A phenylalanine on a strand of an archaeal metallophosphoesterase sits in the middle of this binding site, among leucines and a rim of charged side chains. The design set against it is a helical minibinder of 65 residues.

Target: MAFEIFKGIFAIDLALYFDKTLVISDVHMGYEEAVNKQGVLVPRMQYRDTIARLEKLFRMLETEKLEVEKIIINGDLKHEFGTISETEWRNTLGVLDFLLEKCGNIILVRGNHDTILGPIANKRDIAVKDYELVNDILVCHGDKIPKKEALAKAKTIMIGHEHPAVSLREGSRAEKFKCFLKGKWNGKGIIVMPSFNMAVEGSDVLKEELLSPFLSDISGFEVLVAGGNGETLDFGTVKKLQAL

Starting binder: DLREAYEAAKRILEEEGVDALIPALESYFRSNGPSYSTRTILVYALAHYVDDEDAQRLRASLRRQ

A model of the two together, with the target as the first chain:
């Protein structure tokens, strides 16, 4: 069930867990609304699927006897910046209320499009930060590199932003799977988290187009695929997968 | 289940090698046990333990079902 990425740091489903802290990334509530406004008719399933996936995650945590005393939502909780529909607003609060029922200590880490989280955070008395440092683990969105003072204490860095996935192809068939990336940055461990966006899988890491200033050459990064049943498997390095 | 299939297949690879693993995987896939996604995940998770030539042989098992 839980997969140990570094000592004391576990991948569980689409989340990271360490020291009674749970981290999820890039939920992007309102993704379907944004696509529908662009004229692409898609079913409204994201909220239901997000809650269902969170229910599964907490059942797995309970089975593993992993206590949660803090939840970090690592950037991009809401998909779009600006005007928000009543339904999108309600669904975003619904996700937060689900998590608050599980753990009263929630930290929102700002993403690159989360500049207006004030109303949401105020309604639920939730802290909004540019990063969260827990012991020697730094959680930041990854769209920019934090100040040197924050990095000085960190041995391991957790980022989102990239929405990593891997496209596995055989003949004309292709399937895309959400994944974590595991590697190093400036002598520190770094983990790139998959998005918790149930509407899409993410961006294919084998194409080597990167968004984060933390990432320049990921060829030596390990790809950890998150299976639909909650199992995490090591697929080897990006370079090895590219050679296939 | 995926974990059990993976651990059994990895044991075959370690103890008997890729030449023994390929027929075992093909037999397992023919039993209609695993979904196509499960087959793909299983093959790619095993491929990184072998050289590129043998990895291509493992990938070929996905086409022979």
């Amino acid at each position: 069930m839980a997969f140990e990425i570094f000592k004391g740091i576990f991948a569980i489903d689409l989340a990271l867990y360490f020291d009674k802290t749970l981290v999820i990334s890039d939920v992007h509530m309102g993704y379907e609304e944004a696509v529908n406004k662009q004229g692409v008719l898609v079913p409204r399933m994201q909220y239901r699927d997000t809650i269902a996936r969170l229910e599964k995650l907490f059942r797995m945590l309970e089975t593993e006897k992993l206590e949660v005393e803090k939840i970090i939502i690592n950037g991009d909780l809401k998909h779009e910046f600006g005007t928000i529909s009543e339904t999108e607003w309600r669904n975003t609060l619904g996700v937060l209320d689900f998590l608050l029922e599980k753990c009263g200590n929630i930290i929102l880490v700002r993403g690159n499009h989360d500049t207006i989280l004030g109303p949401i955070a105020n309604k639920r008395d939730i802290a909004v930060k540019d990063y969260e440092l827990v012991n020697d683990i730094l959680v930041c969105h990854g769209d920019k590199i934090p100040k040197k003072e924050a990095l000085a204490k960190a041995k391991t860095i957790m980022i989102g932003h990239e929405h990593p996935a891997v496209s596995l192809r055989e003949g004309s068939r292709a399937e895309k799977f959400k994944c974590f990336l595991k590697g190093k940055w400036n002598g520190k461990g770094i983990i790139v988290m998959p998005s918790f966006n149930m509407a899409v899988e993410g961006s294919d890491v084998l194409k080597e187009e990167l968004l984060s200033p933390f990432l320049s050459d990921i060829s030596g990064f390990e790809v950890l695929v998150a299976g639909g049943n909650g199992e995490t498997l090591d697929f080897g390095t990006v370079k090895k997968l590219q050679a296939l | 289940d995926l974990r059990e299939a993976y651990e059994a297949a990895k044991r075959i690879l370690e103890e008997e090698g890729v030449d023994a693993l390929i027929p075992a995987l093909e037999s397992y896939f023919r039993s209609n046990g695993p979904s196509y996604s499960t087959r793909t995940i299983l093959v790619y998770a095993l491929a990184h333990y072998v050289d590129d030539e043998d990895a291509q042989r493992l990938r070929a098992s996905l086409r022979r079902q």

Every structure here, and every gain, loss or tie, is computed rather than measured.

That phenylalanine is the target's F235, covered at the start by I41, Y44, A45 and H48 of the binder's third helix. All residues numbered above 65 belong to the target. Each mutant is made from the parent, meaning the best design so far.

## S37R

How is predicted binding affected by S37R?

Result: Positively. In helix 3, serine hydrogen-bonds to the target's E175 and rests against F177. Arginine keeps the F177 contact, forms salt bridges with E175 and E201, and hydrogen-bonds to the K176 backbone. Its length and positive charge appear to suit this acidic patch. This mutant becomes the parent.

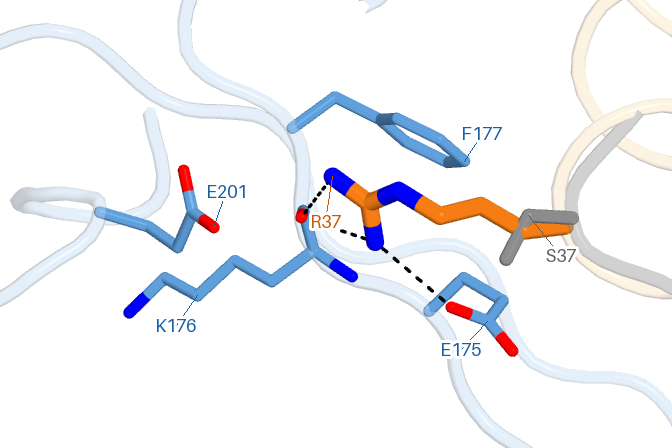
S37R, with the old side chain gray, the new one orange, and target residues E175, K176, F177 and E201 blue. Here and below, any dashes link polar atoms that lie close in one sampled model; the text goes by what most predictions agree on, which may be fewer bonds.

## S61A

Would S61A be expected to mature affinity?

Result: No, predicted affinity stays about flat. Neither serine nor alanine at this helix 4 position makes lasting contact with the target. The parent is unchanged.

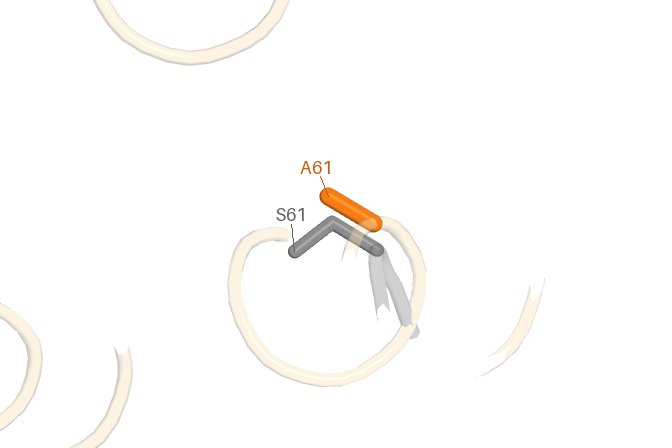
S61A, with no target residue near enough to draw.

## Y36F and H48P

Weaker or stronger: the binder with Y36F and H48P?

Result: Weaker, by prediction. Phenylalanine still lies against the target's R173 and E175. Proline loses histidine's hydrogen bond to the D234 backbone and may strain helix 3. The binder's R37 and D52 also lose salt bridges to E201 and K240, respectively. Either edit could be responsible.

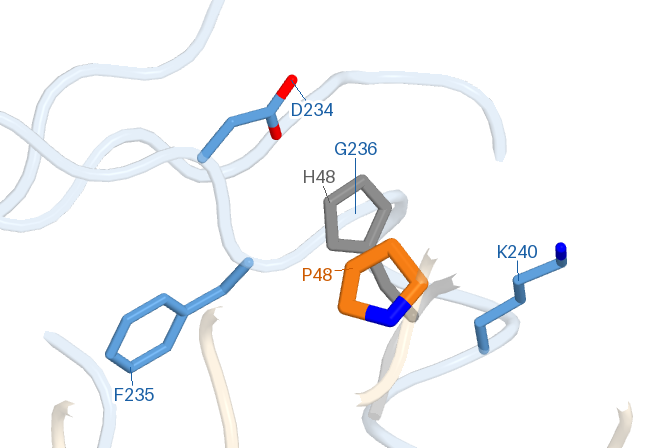
H48P beside target residues D234, F235, G236 and K240.

## Y36I and A47E

After Y36I and A47E, how well does this binder bind?

Result: Far less well, the prediction suggests. In the parent's helix 3, Y36 leans on the target's R173 and E175, while A47 grazes K240 and L244. The mutant cannot be placed reliably, so there are no new contacts to explain the drop.

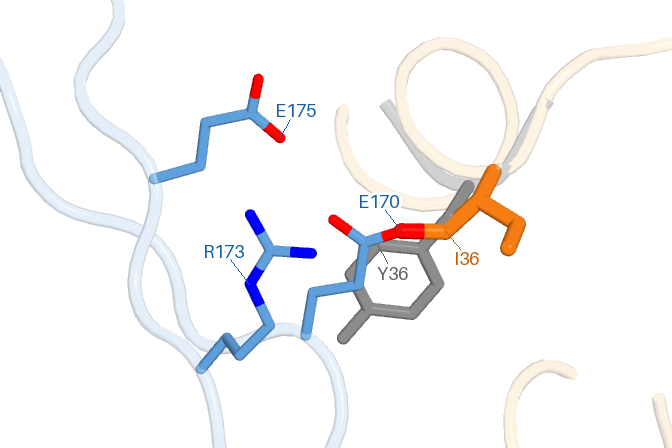
Y36I with target residues E170, R173 and E175.

## H48N and R59Y

How is modelled binding affected by H48N and R59Y?

Result: Very negatively. Asparagine keeps the hydrogen bond to the target's D234 backbone but packs only against F235. In helix 4, tyrosine still touches L244 but gives up arginine's E170 salt bridge and its hydrogen bonds to the R169 and L244 backbones. Both edits may contribute.

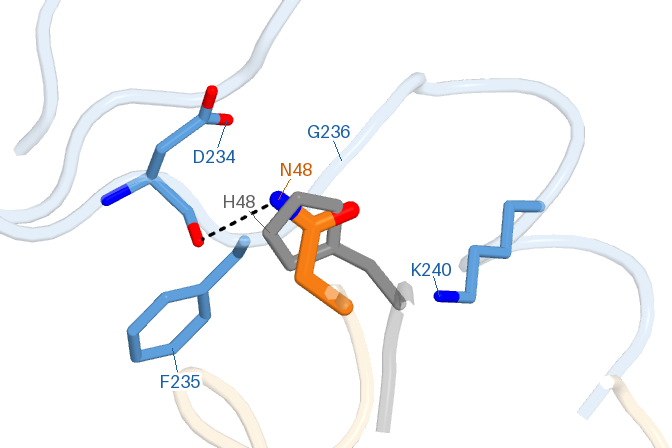
H48N near target residues D234, F235, G236 and K240.

## Y44I

Would Y44I count as an affinity-maturing edit?

Result: No, it sharply erodes predicted affinity. Tyrosine nestles among the target's L168, F235, L241 and L244 and hydrogen-bonds to E170. Isoleucine loses L241 and that bond, and the binder's H48 loses its bond to D234. The pocket seems to favor a long ring with a polar tip.

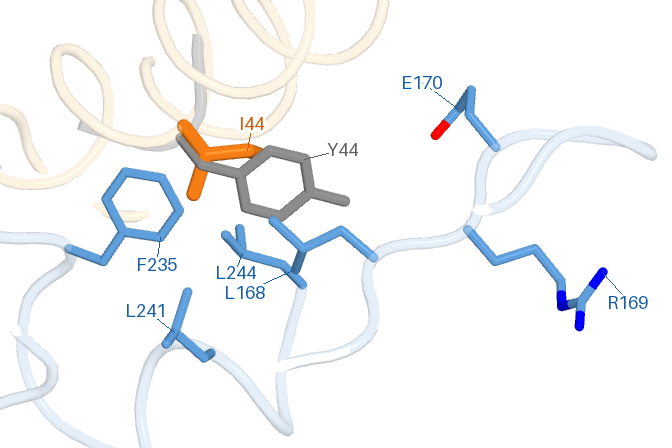
Y44I among target residues L168, R169, E170, F235, L241 and L244.

## Y36E and L62I

Weaker or stronger: the binder with Y36E and L62I?

Result: Weaker, as modelled. Glutamate trades tyrosine's packing against the target's R173 and E175 for a salt bridge to R173. Position 62, in helix 4, touches E170 either way. The lost ring is a plausible cause, though the edits are not separated.

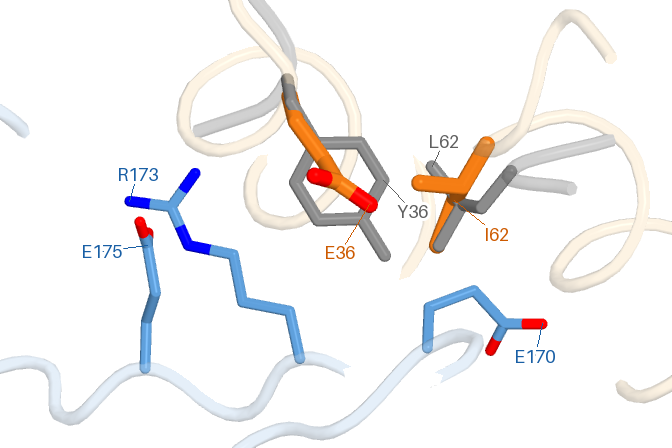
Y36E and L62I with target residues E170, R173 and E175.

## L2R and Y44T

After L2R and Y44T, how well is this binder expected to bind?

Result: Probably far less well than before. The parent's L2, in helix 1, lies against the target's E231 and L233, and Y44 fills the pocket by F235. Threonine may be too small there, but the mutant yields no trustworthy arrangement to inspect.

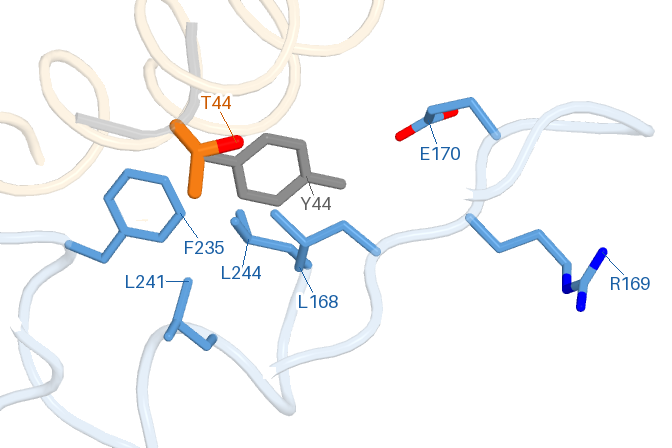
Y44T with target residues L168, R169, E170, F235, L241 and L244.

## L2K and Y44W

How is computed binding affected by L2K and Y44W?

Result: Negatively. Lysine gains a hydrogen bond to the target's G227 backbone but leaves L233. Tryptophan keeps tyrosine's hydrophobic neighbors without its bond to E170. Either loss could matter.

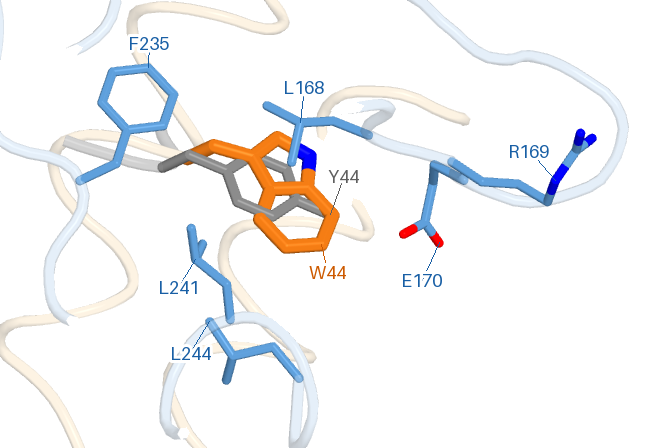
Y44W among target residues L168, R169, E170, F235, L241 and L244.

## Y36K and H48S

Would Y36K with H48S mature affinity?

Result: No, predicted affinity falls steeply. Lysine leaves the target's R173 and E175, perhaps repelled by R173, and only brushes E170. Serine retains F235 but loses D234 and G236. The binder's R37 also lets go of K176 and E201, so the losses are spread along helix 3.

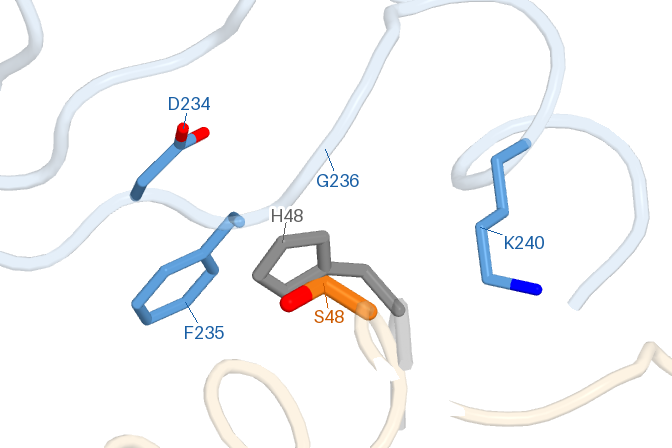
H48S beside target residues D234, F235, G236 and K240.

## R3K and A45M

Weaker or stronger: the binder with R3K and A45M?

Result: Much weaker, by prediction. Position 3 loses a faint contact with the target's E231. Methionine meets L233 and F235 as alanine does, but the binder's L2 slips off E231 and Y6 off L233. Added bulk may push helix 1 away, though neither edit is tested alone.

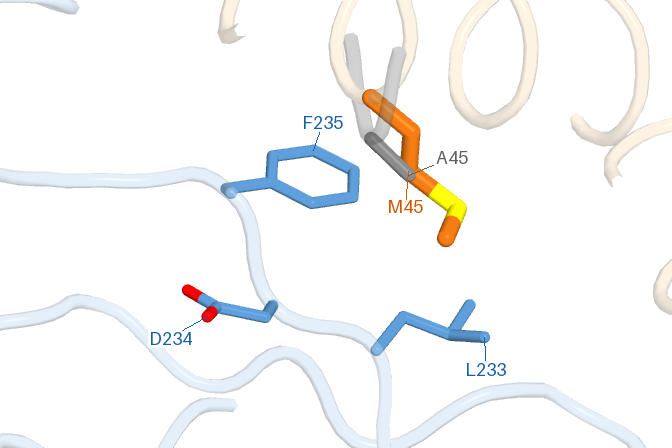
A45M with target residues L233, D234 and F235.

## D1S

After D1S, how well is this binder predicted to bind?

Result: Probably about as well as before. At the binder's tip, aspartate has no stable partner and serine merely skims the target's E231. A new backbone hydrogen bond from R3 to E231 may offset packing lost by L2 and I41. The edit is not kept.

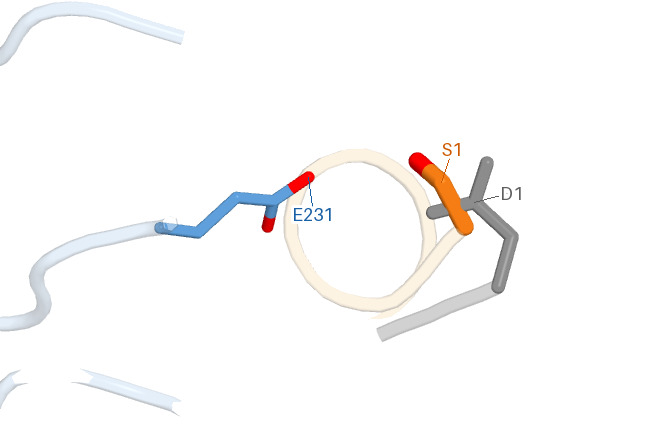
D1S near target residue E231.

## Y36Q and Q56W

How is predicted binding affected by Y36Q and Q56W?

Result: Negatively. Glutamine at 36 touches the target's E170 instead of R173 and E175. In helix 4, tryptophan loses Q56's light contact with A243 and L244, and R59 loses its E170 salt bridge. Each edit's share is unclear.

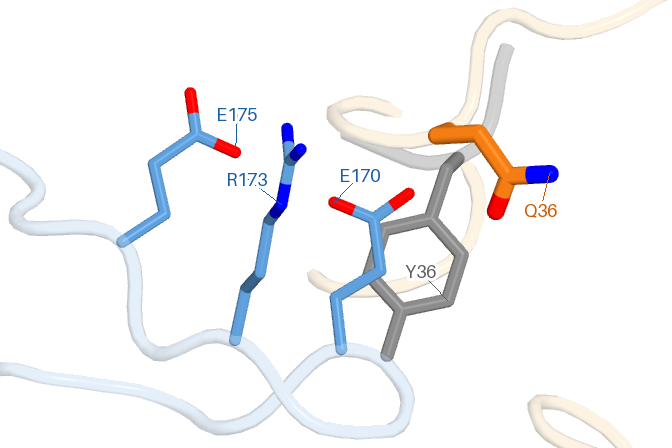
Y36Q with target residues E170, R173 and E175.

## Y36F

Would Y36F alone be considered affinity-maturing?

Result: No, it erodes computed affinity. The ring still meets the target's R173 and E175 and adds E170. However, the binder's R37 loses its E201 salt bridge, I41 loses some packing, and R39 nears the like-charged R173. The hydroxyl may help position the helix indirectly. The earlier loss with Y36F and H48P therefore need not come from proline.

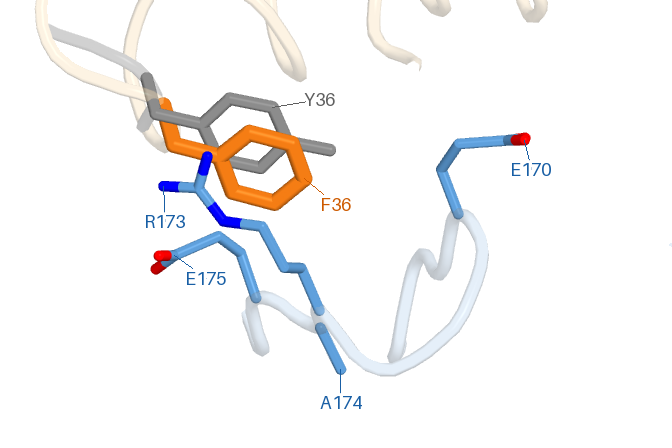
Y36F beside target residues E170, R173, A174 and E175.

## I41A and A47V

Weaker or stronger: the binder with I41A and A47V?

Result: Stronger, by prediction. Alanine at 41 keeps the target's F177 but gives up G227, L233 and F235. Valine at 47, like the alanine it replaces, only grazes K240 and L244, and the binder's D52 loses its K240 salt bridge. These contacts do not explain the gain, and neither edit can be credited alone. Both are carried forward.

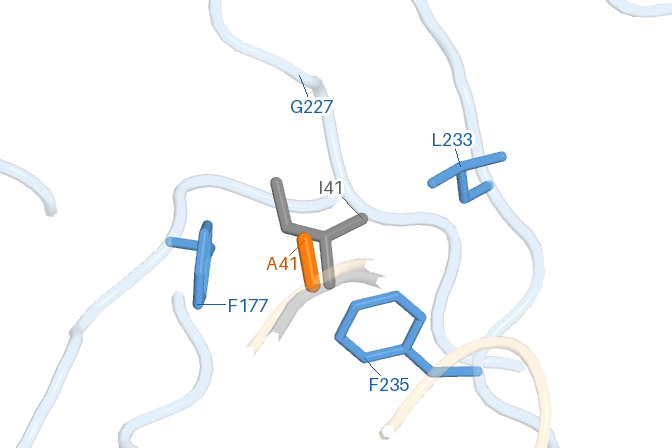
I41A with target residues F177, G227, L233 and F235.

## What does this target want?

The best design combines S37R, I41A and A47V. It is predicted to be far better than the start, with a confidently modelled interface.

Final binder: DLREAYEAAKRILEEEGVDALIPALESYFRSNGPSYRTRTALVYALVHYVDDEDAQRLRASLRRQ

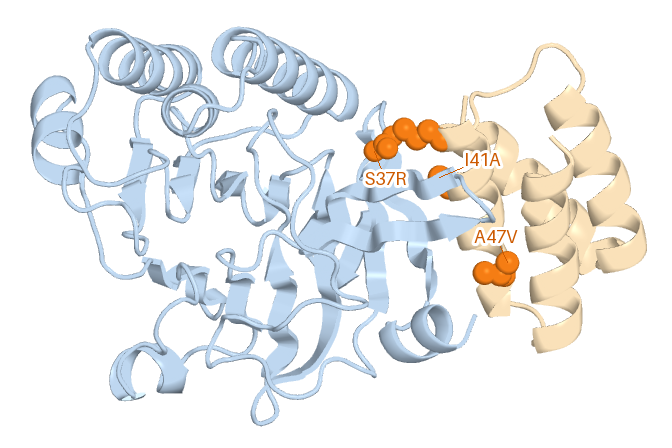
The final complex, with the target pale blue, the binder pale orange and the changed side chains as orange spheres.

The predictions favor an interface carried by binder helix 3: arginine at 37 for the target's E175 and E201, tyrosine at 36 against R173, and tyrosine at 44 filling the pocket by F235 while bonding to E170. They also favor alanine at 41 paired with valine at 47.

Less certainly, since these change only in paired edits, they support keeping L2 and a small A45 against the target's L233, H48 along D234, and R59 beside E170. They argue against replacing either tyrosine, even with another aromatic residue, and show no clear benefit from the peripheral edits at 1 and 61.